Q: The target is a bacterial DUF86 domain-containing protein: MRPEDTVRLRHLTEAATKAIGYSTDRTRADLDSDELLRLGLTKLVEIVGEAAKQVSPEVRTSYPEVPWTAAARMRDRLIHHYFDINLDLLWQTVTTDLPQLLAALPDIDDADPDLV

The starting minibinder is: SEEIRKLMKKLLKLIRKKFRKVAKKSKGGEDKKVVQSEYQKIGSIYVKLQDLAENGELTEDKAKALIKEVQ

Co-folded model of the target and the binder:
Amino acid sequence: MRPEDTVRLRHLTEAATKAIGYSTDRTRADLDSDELLRLGLTKLVEIVGEAAKQVSPEVRTSYPEVPWTAAARMRDRLIHHYFDINLDLLWQTVTTDLPQLLAALPDIDDADPDLV
Amino acid sequence: SEEIRKLMKKLLKLIRKKFRKVAKKSKGGEDKKVVQSEYQKIGSIYVKLQDLAENGELTEDKAKALIKEVQ
Repeated sequence: MRPEDTVRLRHLTEAATKAIGYSTDRTRADLDSDELLRLGLTKLVEIVGEAAKQVSPEVRTSYPEVPWTAAARMRDRLIHHYFDINLDLLWQTVTTDLPQLLAALPDIDDADPDLV
Repeated sequence: SEEIRKLMKKLLKLIRKKFRKVAKKSKGGEDKKVVQSEYQKIGSIYVKLQDLAENGELTEDKAKALIKEVQ
């Protein structure tokens, strides 16, 4: 696996895990009333999609069970008419699709967390 | 410190293992709301780790406590 792909997979994993974590003890209705949560989750889904877009063809071919195209398009699917965000789909993305994506990803043996 | 880095590495591996274990239960017909709650619990442990690390508050004892939480 190329070093660039390891970094992309790390960024994807971190963003997805964080989004799932921020949804803890929340409900779908919180997306209507809490702008910070709504915008934060939307941004994290965008980061997942960008990282998935940048993964090389070699990795995509090696792990065909991972839904690379769906992951890359996650944010674009949230946009409705006039750039409105589909909040039902955002909630489903965070609570169902991101966990399933994480479960399908390969192990990254170079998961050395740099201390921030 | 080097010990904290080793504990963080262990915790991240356990988090990934737990996500896969929950996904296996989902394929076995577990209730959808229960599965979502389990995923959210795992994610919250990661958020706790990140907050502590970013604020310079991550200690060996706190890292060990998070490892116990995920298990």

A: Every structure and binding outcome here comes from computation, not measurement.

Q: What does the binder mutation Y39I do?

A: The modelled interface deteriorates sharply. Y39, in the binder's second helix, rests against target P99, and with isoleucine no reliable pose emerges. Aromatic rings stack well on proline, which a shorter, branched side chain may fail to reach.

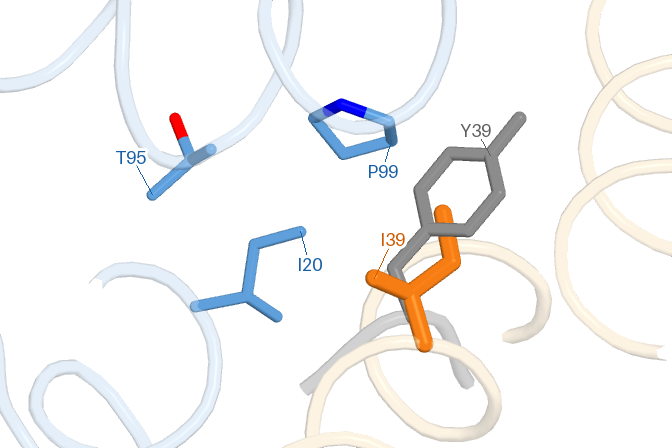
Y39I near target I20, T95 and P99, with the old side chain gray, the new one orange and target residues blue. Here and below, any dashes link polar atoms that lie close in one sampled model; a bond that most other predictions lack is treated as absent in the text.

Q: What about R5Q+R20W+Q36R+Q50E?

A: It scores far below the parent, still the starting design. Binder R20 forms a salt bridge with target D107 and a hydrogen bond to the L105 backbone. Tryptophan cannot supply that charge, but with several mutations and no dependable pose, the cause stays open.

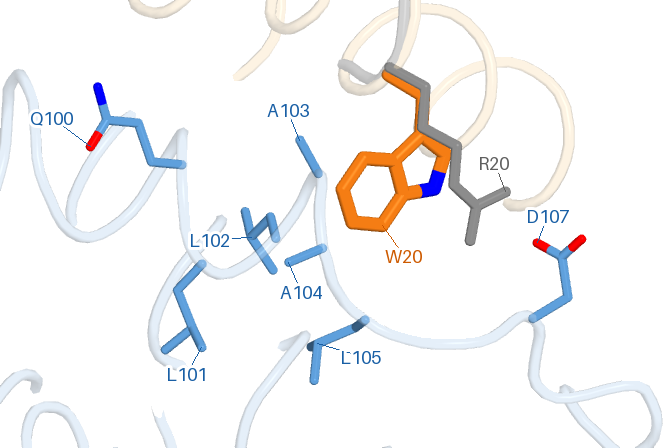
R20W overlaid on the parent's pose, near target A103, L105 and D107.

Q: And R20E+A53P?

A: This is predicted to be strongly deleterious, leaving the binder's placement uncertain. Glutamate could repel target D107, while proline could disrupt the binder's second helix.

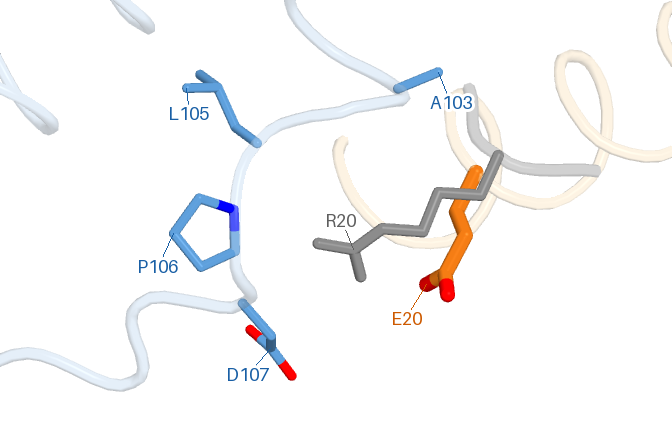
R20E with target A103, L105, P106 and D107.

Q: How does M8V fare?

A: It is expected to enhance affinity greatly and becomes the parent. In the binder's first helix, M8 touches target L115, whereas V8 meets P113 and V116. Compact valine may seat the target's hydrophobic tail better, although binder Q50 loses its hydrogen bond to target K18.

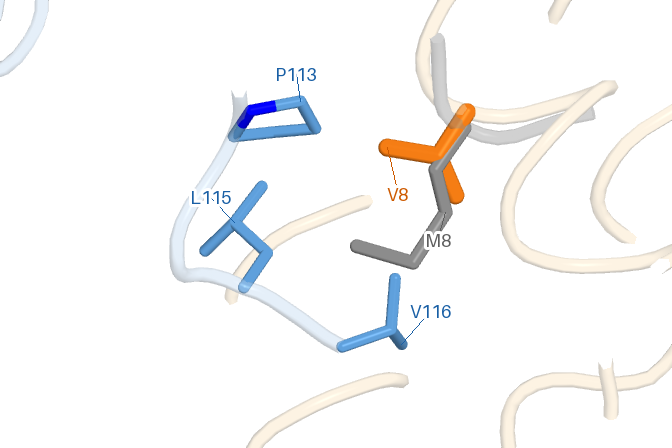
M8V with target P113, L115 and V116.

Q: What happens with R5K+V8M+Q36R+Q40K?

A: The candidate is predicted to destabilize the complex severely, and no credible pose remains. It undoes the valine and replaces binder Q40, whose amide hydrogen-bonds to target S23. Binder R5, now bonded to the target's V116 backbone, also changes, so several losses could contribute.

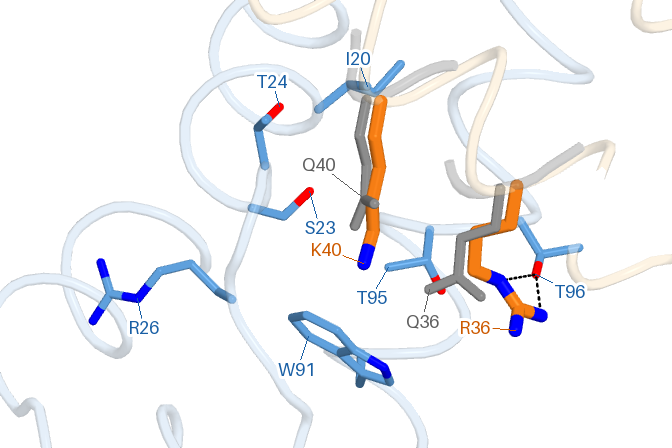
Q40K and Q36R near target S23, T24, T95 and T96.

Q: And F19Y+G43A?

A: Predicted affinity falls steeply, with no settled pose. Binder F19 lies against target T17, I20 and L102, and G43 grazes T17, I20 and G21. An added hydroxyl or methyl might crowd this shared patch.

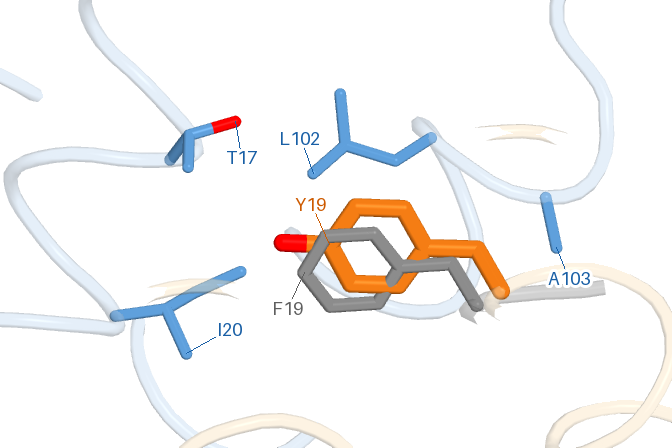
F19Y with target T17, I20, L102 and A103.

Q: What does R16K do?

A: It scores below the parent. Binder R16 hydrogen-bonds to the backbone of target loop residues L105 and P106. Lysine keeps the P106 bond but merely leans on L105, perhaps because it lacks arginine's forked donor group. Recovering the bond from binder Q50 to target K18 does not compensate.

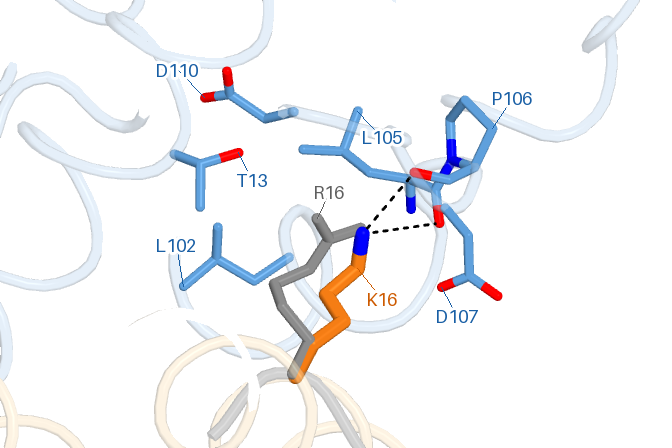
R16K with target T13, L105 and P106.

Q: How about I4W?

A: The mutation is expected to reduce affinity. Binder I4 only brushes target V116, and tryptophan finds no lasting partner. The contacts explain little more.

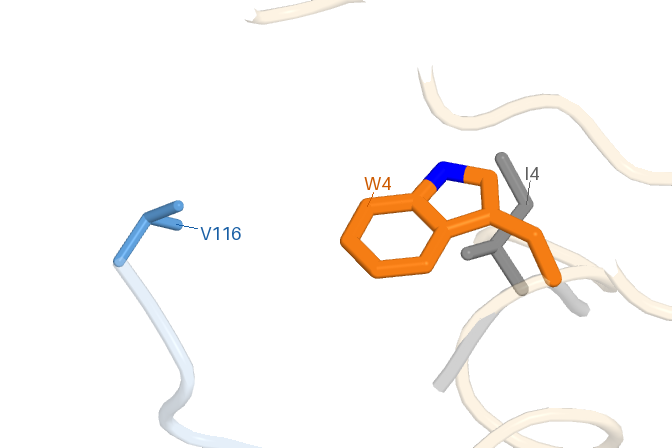
I4W beside target V116.

Q: And K13P+R16Q+Q40L+Y46D?

A: The modelled interface deteriorates badly, and the pose is unresolved. Proline threatens the binder's first helix, and leucine cannot reproduce Q40's side-chain hydrogen bonding. Aspartate also replaces the Y46 ring, which covers target E14, T17 and K18, with a charge that could repel E14.

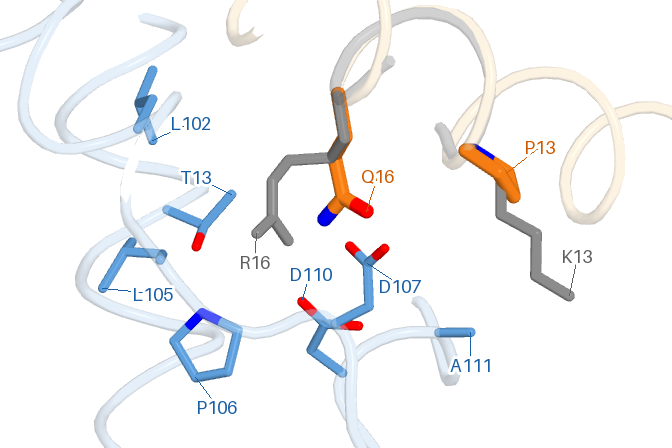
R16Q and K13P overlaid on the parent's pose, near target L105, P106 and A111.

Q: What about R16V+Q36D+Y39I+Y46N?

A: It scores far below the parent, without a trustworthy pose. Both of the binder's interface tyrosines disappear. Y39I is already damaging alone in the starting design, so this says little about the other mutations.

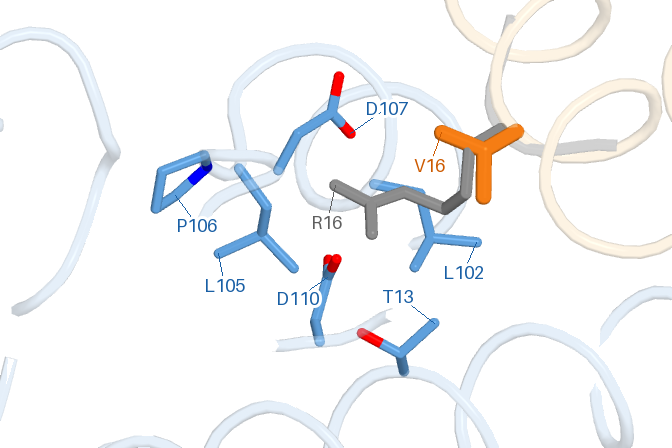
R16V overlaid on the parent's pose, near target T13, L102, L105 and P106.

Q: How does R16L+F19Y fare?

A: The pair is predicted to be beneficial and is carried forward. Binder L16 gives up arginine's backbone bonds and nestles among target T13, L102, L105 and I108, a largely hydrophobic site that plausibly suits leucine. Binder Y19 keeps target I20 and L102 but leaves T17, while binder L12 gains target R10 and E14. Neither mutation can take the credit alone.

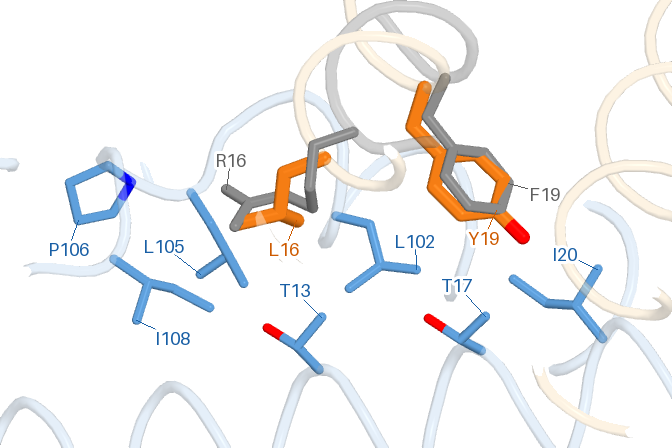
R16L and F19Y with target T13, I20, L102, L105 and I108.

Q: And Y19F+A23V+Q36I+Q50L?

A: The modelled interface improves, making this the parent. The binder's restored F19 reaches target P99 as well as I20 and L102, and V23 sits against target A103, which alanine scarcely reaches. Binder I36 trades a hydrogen bond to target T96 for contact with T95, and L50 stays against target K18. Added nonpolar contact may outweigh the lost hydrogen bonds, which include one from binder Y46 to target E14.

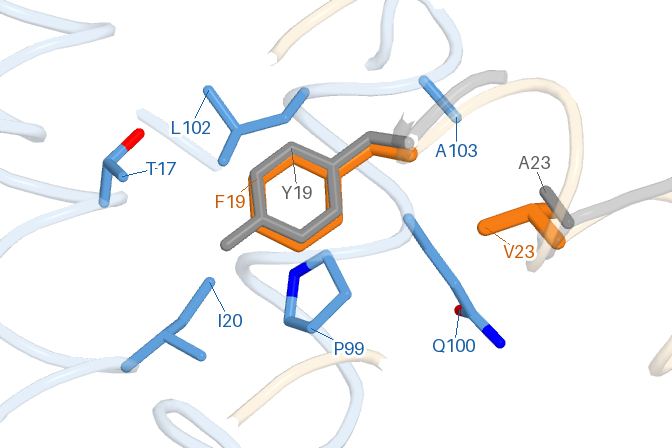
Y19F and A23V with target I20, P99, L102 and A103.

Q: What does F19Y do by itself?

A: It is predicted to be highly deleterious. The binder adopts a different pose, with Y19 leaving target I20, P99 and L102 to touch E35 and hydrogen-bond to R38. The hydroxyl may fit the nonpolar site poorly here, but an earlier parent accommodates it, so the penalty seems to depend on neighboring residues.

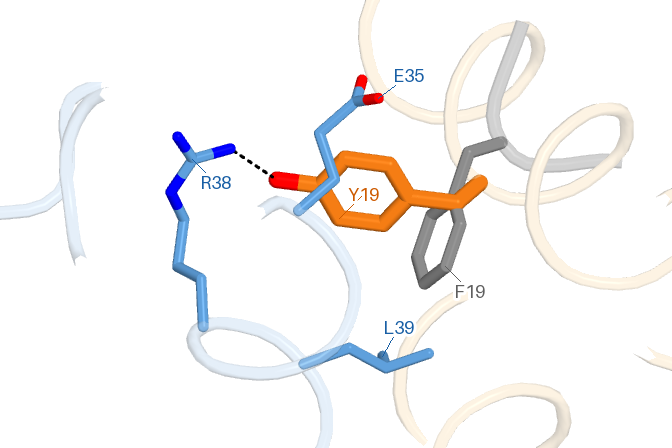
F19Y with the old binder overlaid on the new pose, near target E35, R38 and L39.

Q: How about L12G+G43S?

A: A large drop in affinity is expected, and no convincing pose appears. Glycine removes the binder side chain lying against target R10 and E14 and may loosen the helix. Serine adds bulk opposite target G21, where room is probably scarce.

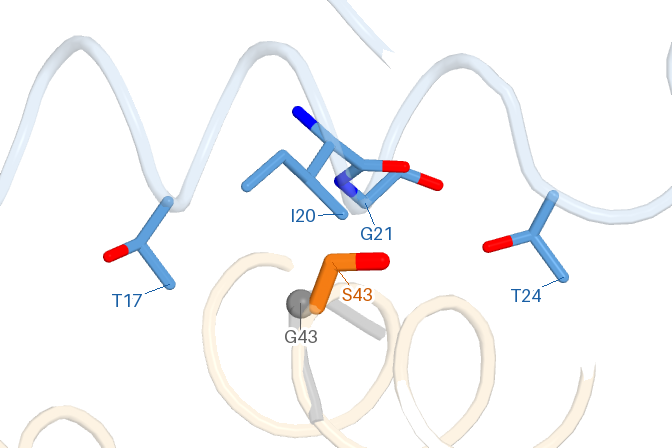
G43S overlaid on the parent's pose, near target T17, I20, G21 and T24.

Q: And K9R+Q40R?

A: Together they are predicted to destabilize the complex greatly, leaving no clear pose. Binder K9 only skims target D110 and D112, whereas Q40 hydrogen-bonds with target S23 and T24. A long, charged arginine might disturb that close fit.

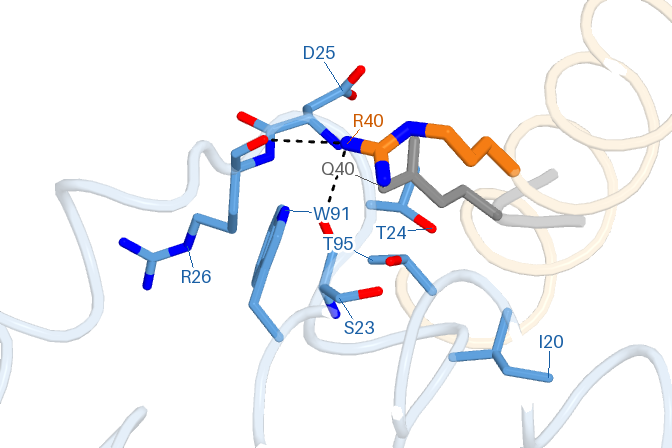
Q40R near target S23, T24 and R26.

Q: What happens with L12T+Y46L?

A: It scores far below the parent and yields no reliable placement. Both binder side chains shrink, probably uncovering the target helix that carries R10, E14, T17 and K18. Their separate effects are unknown.

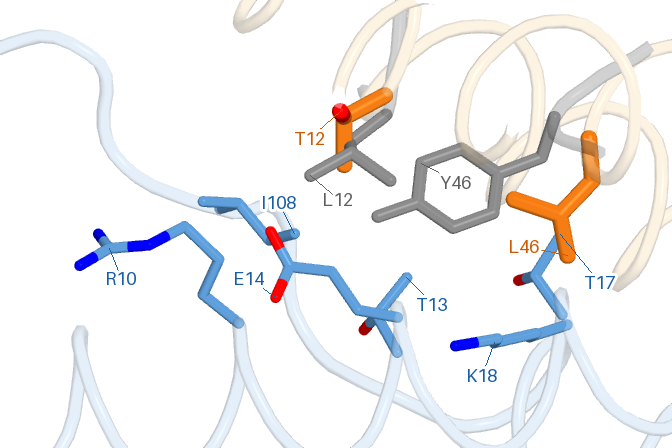
Y46L and L12T overlaid on the parent's pose, near target R10, E14, T17 and K18.

Q: And K9R alone?

A: It is predicted to be neutral, so the parent stays. Binder R9 gains a salt bridge to target D112 and touches P113, but approaches the positive target R10, and these effects may cancel. This points to Q40R as the likely problem in K9R+Q40R.

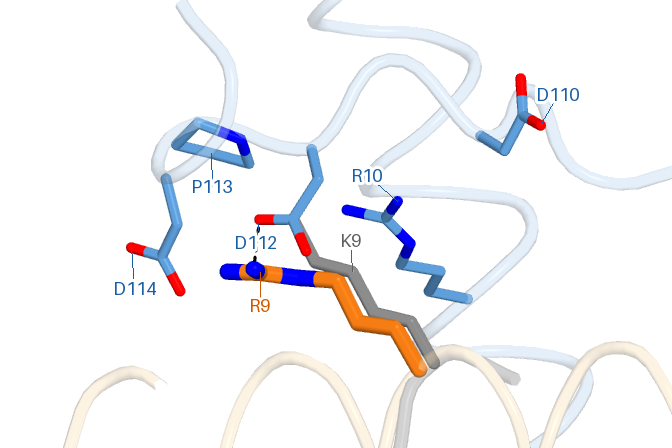
K9R with target R10, D112 and P113.

Q: Which design is best overall?

A: The one carrying M8V+R16L+A23V+Q36I+Q50L, which scores far above the start and has a confidently predicted interface: SEEIRKLVKKLLKLILKKFRKVVKKSKGGEDKKVVISEYQKIGSIYVKLLDLAENGELTEDKAKALIKEVQ

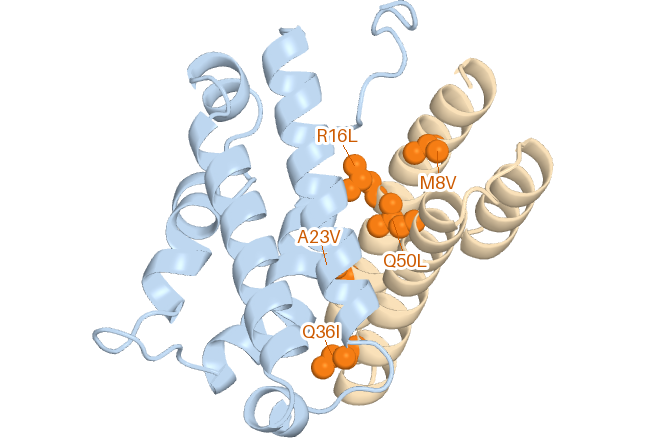
The final complex, with the target pale blue, the binder pale orange and side chains that differ from the start as orange spheres.

Q: What does this target want from a binder?

A: The predictions favor a largely nonpolar face across two helices. On the binder's first helix, that means compact V8, L12 against target R10 and E14, L16 by target L102 and I108, and F19 against target I20, P99 and L102. On the second, it means aromatic Y39 on target P99 and Y46 across target E14, T17 and K18. The polar anchors to keep appear to be binder R20, paired with target D107, and Q40, bonded to target S23 and T24. Binder V23, I36 and L50 are favored as a group.

The clearest changes to avoid are binder Y39I, I4W and, in the final design, F19Y. Evidence from combined mutations also argues against replacing R20 or Q40, shrinking L12 or Y46, enlarging G43 or putting proline in either helix.